# Refining a minibinder against an SRPBCC domain-containing protein

The starting design is a helical minibinder of 76 residues that rests mainly its second and third helices against the target, a bacterial SRPBCC domain-containing protein.

Target sequence: MKVVEVRRTIDAPPGKVWAILTDAKALQSSRLGITRIEGDIAPGSRFKLWAEVSPDRAFSLRVAECEANRHMVWEGGMPLGLFTGRRHYHLTPAGGGTELHIREEFTGLLSGLIWKSMPDLNPAFNQMADGVKRLAEGGRVEP

Starting binder: SKIMKEARKRMRIALPDEELAESLLDGFELMQSIDPETLRKLIDVFREQREVKKRKGQEEVVEIIDKILEVLESLQ

The two are predicted to dock like this:
């Protein structure tokens, strides 16, 4: 199993952070490394996501787990047990703010080969986490 | 990346099920580049899985793996 993760302390309550993470419009317009989202980020939904690291091709994702204001999992990959990416978002209340933990786990028969050939994902994970923090601490969230 | 661009093109041609082809390419899209050693290892994994699926009588999956192998082997 291969893992990439990032943590941030955010001076905003979990509900505000959650609203950002589930707002496809906000995610694609805020310099998070996401250029386009088609579909809704809601329990059990499927959506497509275009990233700056792969602008020509959407990733097809599913919201595999969703516990409002606490935890969400985006799942995607290849069929036949070849490769699966599971991205966890964990929100933990912390003194009026939030500890955000983004963790992605890569599994499957090709995971070792794909991991070896992937670019370093840490810049993209930091960009995402910094953007969410920026929006939550200074951005508007629709009432 | 030339190898990945050509693999992407050939995979879409070889696999008539568009949804299947695109899901396979989702994984390959994460790879920045494939050198000849990595390509050989990919081929070895699919060859092994072909035999596993054949022994289990999964003929439709074997046919899919054969098409994937045809593409990958054409890139050597």
């Amino acid at each position: 199993m291969k893992v990439v993760e990032v943590r941030r302390t955010i001076d905003a309550p979990p509900g505000k952070v959650w609203a950002i993470l589930t707002d496809a419009k906000a995610l694609q317009s805020s310099r998070l490394g996401i250029t386009r989202i088609e579909g809704d980020i809601a329990p059990g939904s499927r959506f497509k996501l275009w990233a700056e690291v792969s602008p020509d091709r959407a990733f097809s994702l599913r919201v595999a787990e969703c516990e409002a204001n606490r935890h969400m999992v985006w799942e995607g990959g290849m069929p036949l047990g070849l490769f699966t990416g599971r991205r966890h978002y964990h929100l933990t209340p912390a003194g009026g703010g939030t500890e955000l933990h983004i963790r992605e786990e890569f599994t499957g028969l090709l995971s070792g080969l794909i991991w070896k050939s992937m670019p370093d994902l840490n810049p993209a994970f930091n960009q995402m986490a910094d953007g969410v923090k920026r929006l939550a601490e200074g951005g508007r969230v629709e009432p | 990346s030339k190898i990945m661009k050509e693999a992407r093109k050939r995979m879409r041609i070889a696999l008539p099920d568009e949804e299947l082809a695109e899901s396979l390419l989702d994984g390959f899209e994460l790879m920045q580049s494939i050198d000849p050693e990595t390509l050989r290892k990919l081929i070895d994994v699919f060859r092994e899985q072909r035999e596993v699926k054949k022994r289990k009588g999964q003929e439709e999956v074997v046919e899919i793996i054969d098409k994937i192998l045809e593409v990958l082997e054409s890139l050597q």

Every structure and every verdict on binding here comes from prediction, not measurement.

From helix 2, binder Leu20, Leu24 and Phe28 cover the target loop at Met78 and Pro79, while Leu30 enters a hydrophobic cluster. Binder Glu22 and Asp26 form salt bridges with target Arg57. The binder's next loop runs past target Ser117, and helix 3 lies along target Leu109, Leu110 and Leu113. Each round is compared with the parent sequence, the best design up to that point.

## Round 1: Leu30Glu

Carrying Leu30Glu, the modelled complex appears far less stable than with the parent sequence. Binder Leu30 nestles among target Phe59, Phe83, Ile114 and Met118, whereas the glutamate variant cannot be placed reliably. Burying a charge among these oily side chains is probably too costly. Leucine stays.

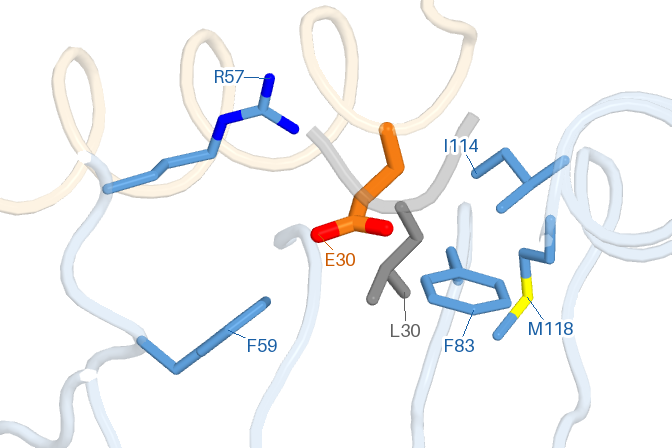
Leu30Glu, with the old side chain gray, the new one orange, and target Arg57, Phe59, Phe83, Ile114 and Met118 blue. Dashes in these pictures mark polar contacts in a single prediction; the text goes by what most predictions agree on, which may be fewer bonds.

## Round 2: Gln32Asn and Val45Phe

Should Gln32Asn and Val45Phe be adopted, the target is expected to be held far more weakly. Binder Gln32 makes a backbone hydrogen bond with target Ser117 and touches Pro119, while binder Val45 meets target Leu110. The variant's position is uncertain. Phenylalanine may crowd its site, but the two effects cannot be separated, and both changes are dropped.

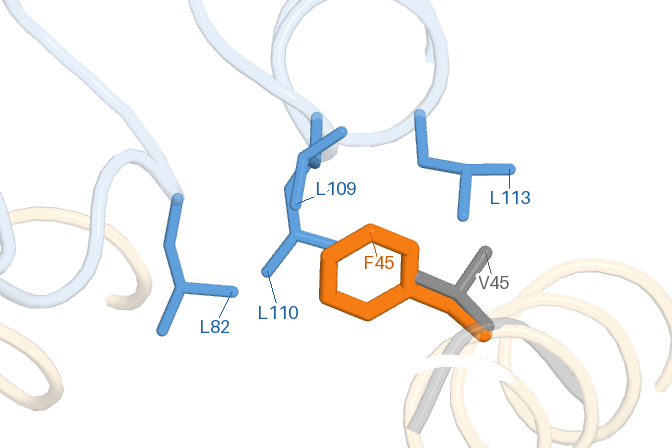
Val45Phe, overlaid on the earlier pose, with target Leu82, Leu109, Leu110 and Leu113.

## Round 3: Ser33Ala

Against the parent sequence, the Ser33Ala variant roughly ties on predicted affinity. Either residue in this binder loop only grazes target Ser117, suggesting that the hydroxyl adds little here. Serine is retained.

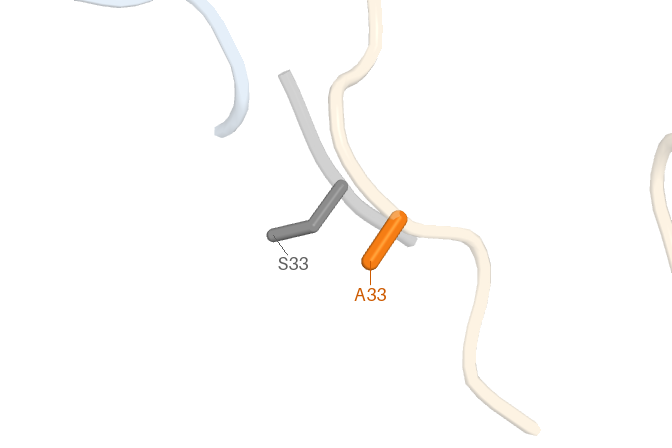
Ser33Ala, with no target residue near enough to draw.

## Round 4: Ser23Val

Upon Ser23Val, the complex is predicted to form less readily. Binder Ser23, on helix 2, skims target Gly77, Met78 and Pro79, and no dependable arrangement emerges with valine. A branched side chain may fit poorly so near the target's backbone. The change is discarded.

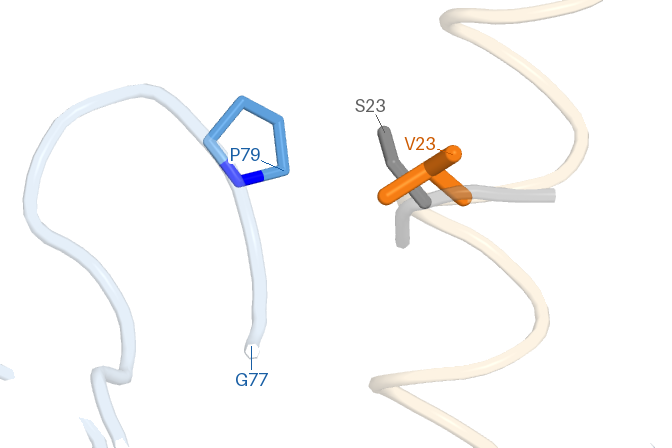
Ser23Val beside target Gly77 and Pro79.

## Round 5: Glu22Thr

Glu22Thr in the binder leaves computed binding about as it is. Glutamate offers target Arg57 a salt bridge and a backbone hydrogen bond, while threonine makes no lasting contact. The pairing seems dispensable, perhaps because binder Asp26 also engages that arginine. The parent sequence stands.

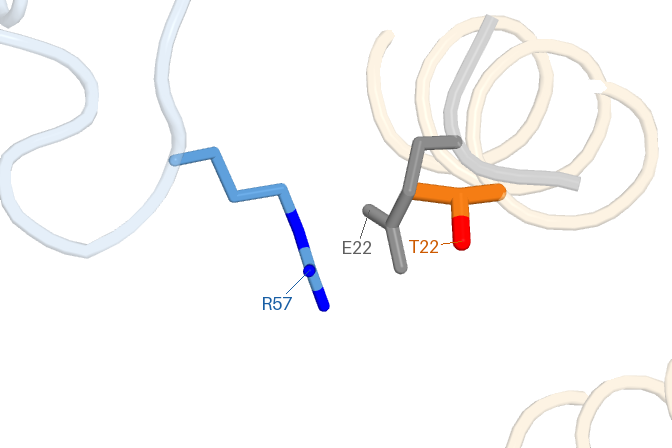
Glu22Thr beside target Arg57.

## Round 6: Thr38Asn

According to the structural model, Thr38Asn decreases binding. Binder Thr38, on helix 3, only brushes target Ser117, and the asparagine variant has no trustworthy placement. So faint a contact does not explain the loss. Threonine stays.

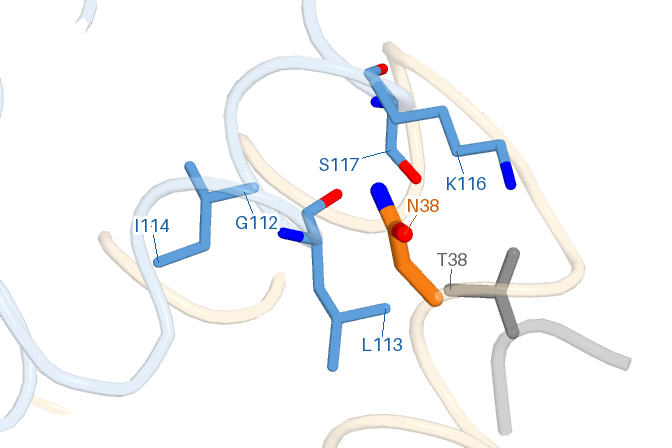
Thr38Asn, overlaid on the earlier pose, near target Leu113, Lys116 and Ser117.

## Round 7: Leu42Trp

With Leu42Trp, the predicted complex looks far less stable. Binder Leu42 lies against Leu110 and Leu113 on a target helix, but the tryptophan variant finds no convincing fit. Its double ring is probably too large for the space between the helices, and leucine is kept.

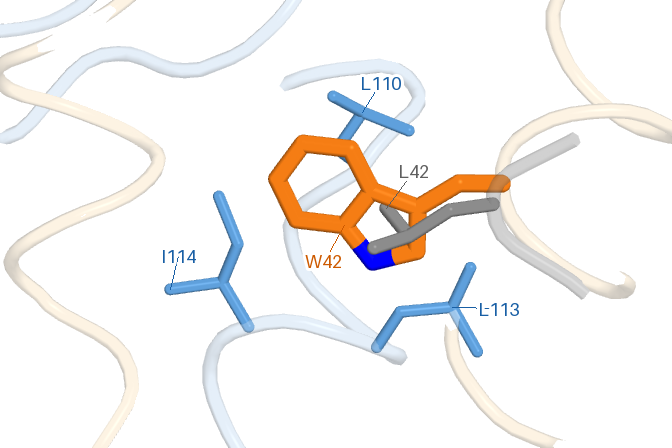
Leu42Trp with target Leu110, Leu113 and Ile114.

## Round 8: Phe46Lys

If Phe46Lys is adopted, the modelled hold on the target becomes far weaker. Binder Phe46, a turn further along helix 3, contacts target Leu82 and Leu110. With lysine the binding geometry is unresolved, plausibly because a charge suits these leucines poorly. The change is dropped.

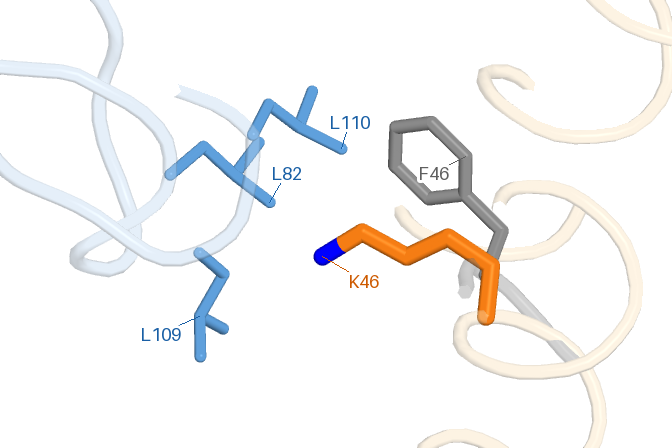
Phe46Lys, overlaid on the earlier pose, with target Leu82, Leu109 and Leu110.

## Round 9: Gly27Val

Compared with the parent sequence, the Gly27Val variant loses on predicted affinity. Binder Gly27 sits just within reach of target Met78, Phe83 and Ile114, and the valine variant cannot be positioned with confidence. Having no side chain here may let helix 2 approach closely. Glycine remains.

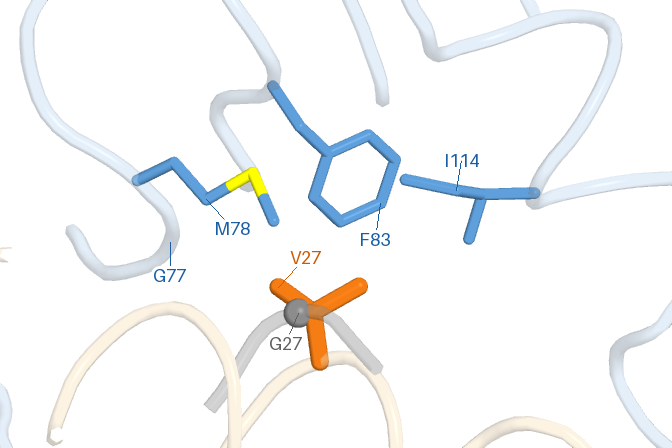
Gly27Val with target Gly77, Met78, Phe83 and Ile114.

## Round 10: Glu22Asp and Phe28His

After Glu22Asp and Phe28His, the complex is expected to form far less readily. The first shortens the acid paired with target Arg57, and the second replaces the ring on target Met78 with a smaller, polar one. No reliable structure results. Round 5 hints that position 22 is tolerant, but neither change is isolated, and neither is kept.

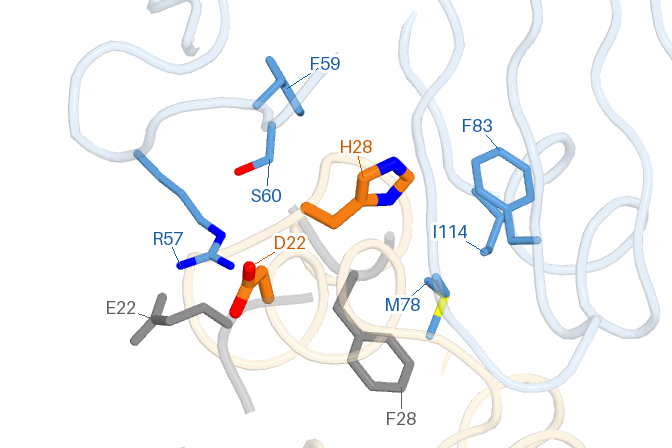
Glu22Asp and Phe28His, overlaid on the earlier pose, with target residues including Arg57 and Met78.

## Round 11: Phe28Tyr

Phe28Tyr in the binder greatly weakens predicted binding. Phenylalanine leans on target Met78, and adding a single hydroxyl leaves the binder's placement in doubt. The site may lack room or a partner for that polar group. Phenylalanine stays.

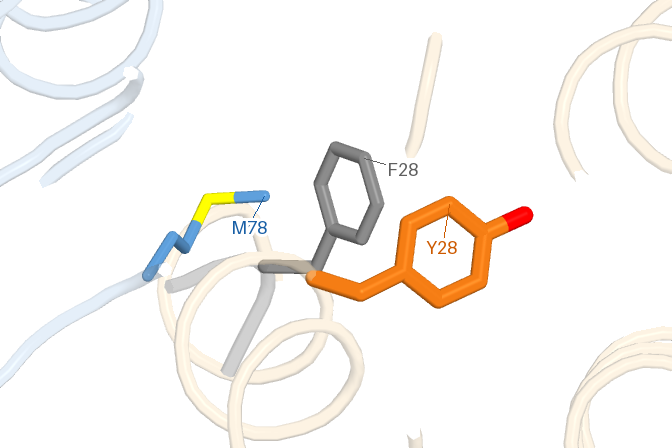
Phe28Tyr beside target Met78.

## Round 12: Lys53Tyr

In the structural model, Lys53Tyr increases binding. Binder Lys53, on helix 3, has no persistent partner, whereas tyrosine reaches target Leu80, probably covering exposed hydrophobic surface. Binder Leu20 also gains contact with target Leu80, binder Ser23 settles against target Pro79, and binder Ser33 adds a backbone hydrogen bond to target Ser117. This variant becomes the parent sequence.

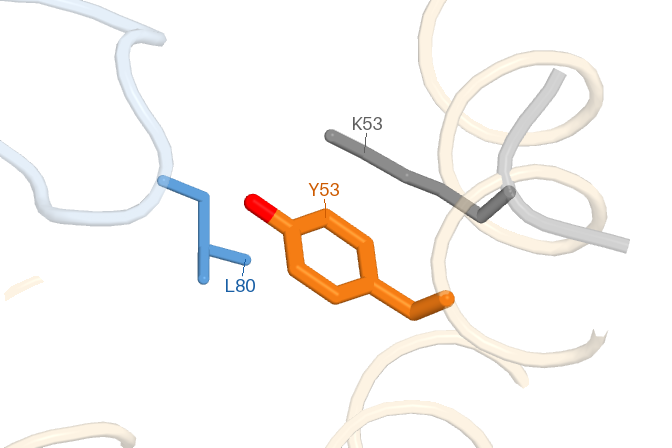
Lys53Tyr beside target Leu80.

## Round 13: Leu20Phe

Carrying Leu20Phe, the modelled complex appears more stable than with the new parent sequence. Both side chains reach from helix 2 to target Pro79 and Leu80, but the broader ring may cover them better. Although binder Leu24 loses touch with target Met78, the change is carried forward alongside Lys53Tyr.

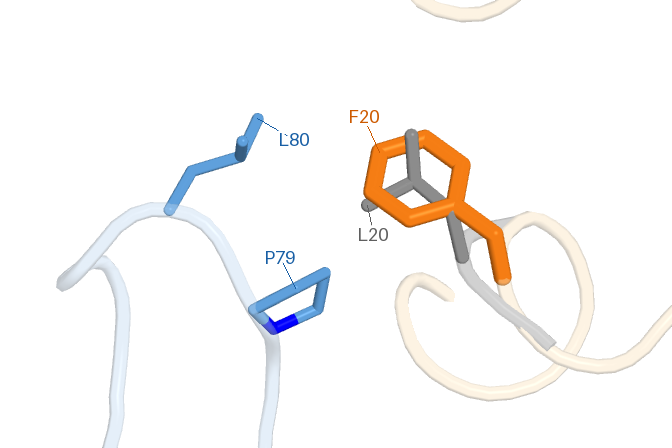
Leu20Phe with target Pro79 and Leu80.

## Round 14: Phe28Met and Leu30Val

Should Phe28Met and Leu30Val be adopted, the target is predicted to be held far more weakly. Binder Met28 scarcely reaches target Met78, and binder Val30 keeps target Ile114 and Met118 but loses Phe59 and Phe83. Elsewhere, helix 2 both gains and loses contacts, mostly around target Arg57. Thinner hydrophobic packing is a likely cause, though neither change can be blamed alone. Both are discarded.

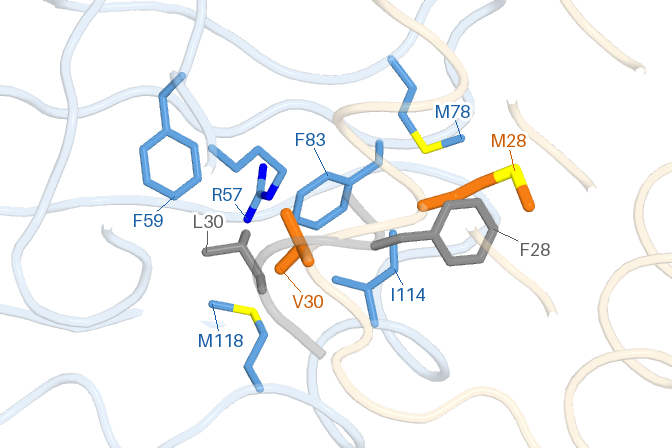
Phe28Met and Leu30Val with target Arg57, Phe59, Met78, Phe83, Ile114 and Met118.

## Round 15: Met31Ile

Against the parent sequence, the Met31Ile variant loses on computed affinity. In the binder loop, Met31 spans target Ile114 and Ser117, while the shorter, branched isoleucine reaches only Ile114. Binder Val45 picks up target Leu109, but helix 2 sheds some contacts with target Arg57 and Pro79. Methionine's reach seems useful, and it stays.

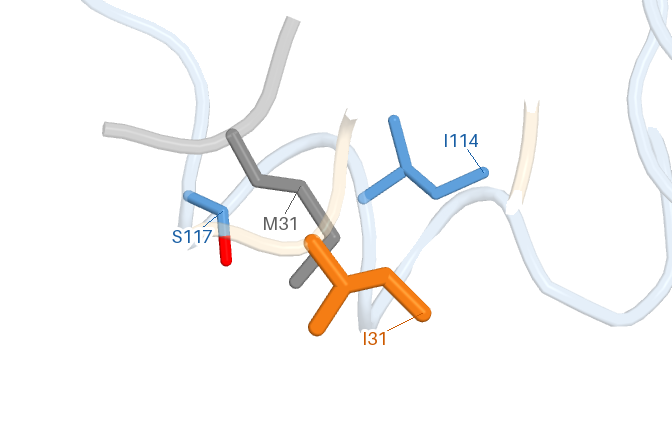
Met31Ile with target Ile114 and Ser117.

## Round 16: Leu24Met and Lys41Gln

Upon Leu24Met and Lys41Gln, the complex is predicted to form more readily. Binder Leu24 touches only target Pro79, whereas methionine extends to Leu80 and Leu82 as well. Binder Gln41 keeps lysine's contact with target Leu113, without the charge. Binder Leu25 and Glu29 lose contact with target Arg57 and Phe59, respectively. Wider coverage of the target loop may help, but the credit belongs to the pair, and both changes are kept.

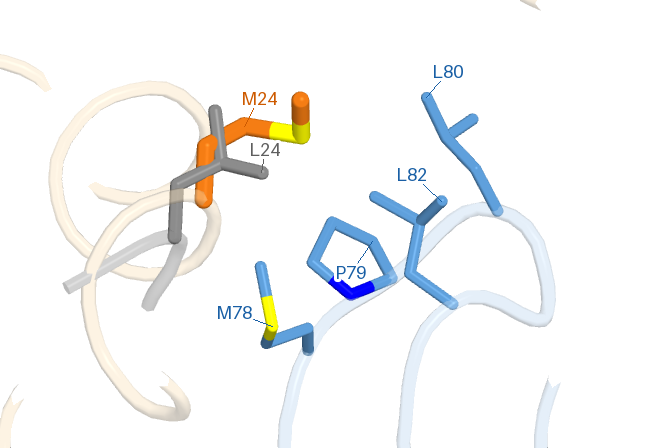
Leu24Met with target Met78, Pro79, Leu80 and Leu82.

## Round 17: Ser33Phe

Ser33Phe in the binder leaves predicted binding about the same. Phenylalanine retains the hydrogen bond to target Ser117, adds backbone-to-backbone bonding there and rests against target Pro119. The added contacts bring no clear gain, so, as with alanine, the position seems permissive. Serine remains.

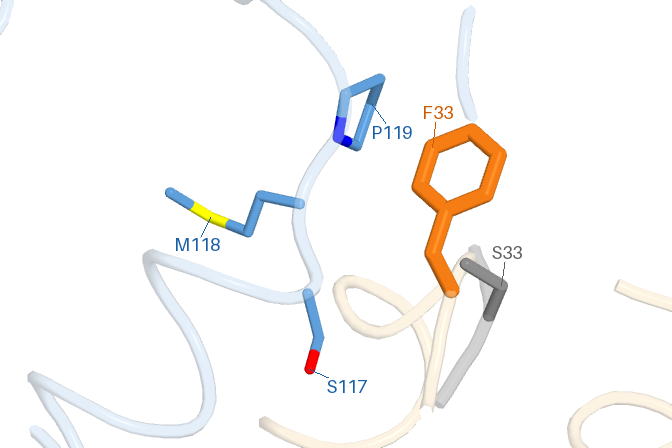
Ser33Phe with target Ser117, Met118 and Pro119.

## The resulting design

The best design overall carries Leu20Phe, Leu24Met, Lys41Gln and Lys53Tyr. It is predicted to bind far better than the starting design, with a confidently modelled interface.

Final binder: SKIMKEARKRMRIALPDEEFAESMLDGFELMQSIDPETLRQLIDVFREQREVYKRKGQEEVVEIIDKILEVLESLQ

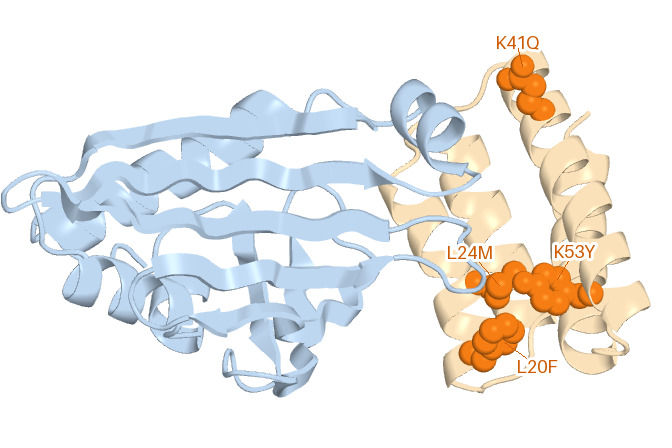
The final complex, with the target pale blue, the binder pale orange and the changed side chains as orange spheres.

## What this target wants

The predictions favor broad hydrophobic coverage of the target loop from Met78 to Leu82, with aromatic rings at binder positions 20 and 53 and phenylalanine at 28. Methionine at 24 is favored together with glutamine at 41. They also favor keeping binder Leu30 in the target cluster around Phe59 and Phe83, a long, flexible Met31 beside it, and binder Leu42 and Phe46 against target Leu110.

Among the polar contacts, binder Asp26 still pairs with target Arg57, and the backbone of binder Gln32 with target Ser117, though neither is tested alone. Binder position 22 tolerates threonine, and 33 accepts small or large side chains. The predictions argue against charge at binder positions 30 and 46, valine in place of the small residues at 23 and 27, tyrosine at 28, isoleucine at 31, asparagine at 38, and the bulk of tryptophan at 42.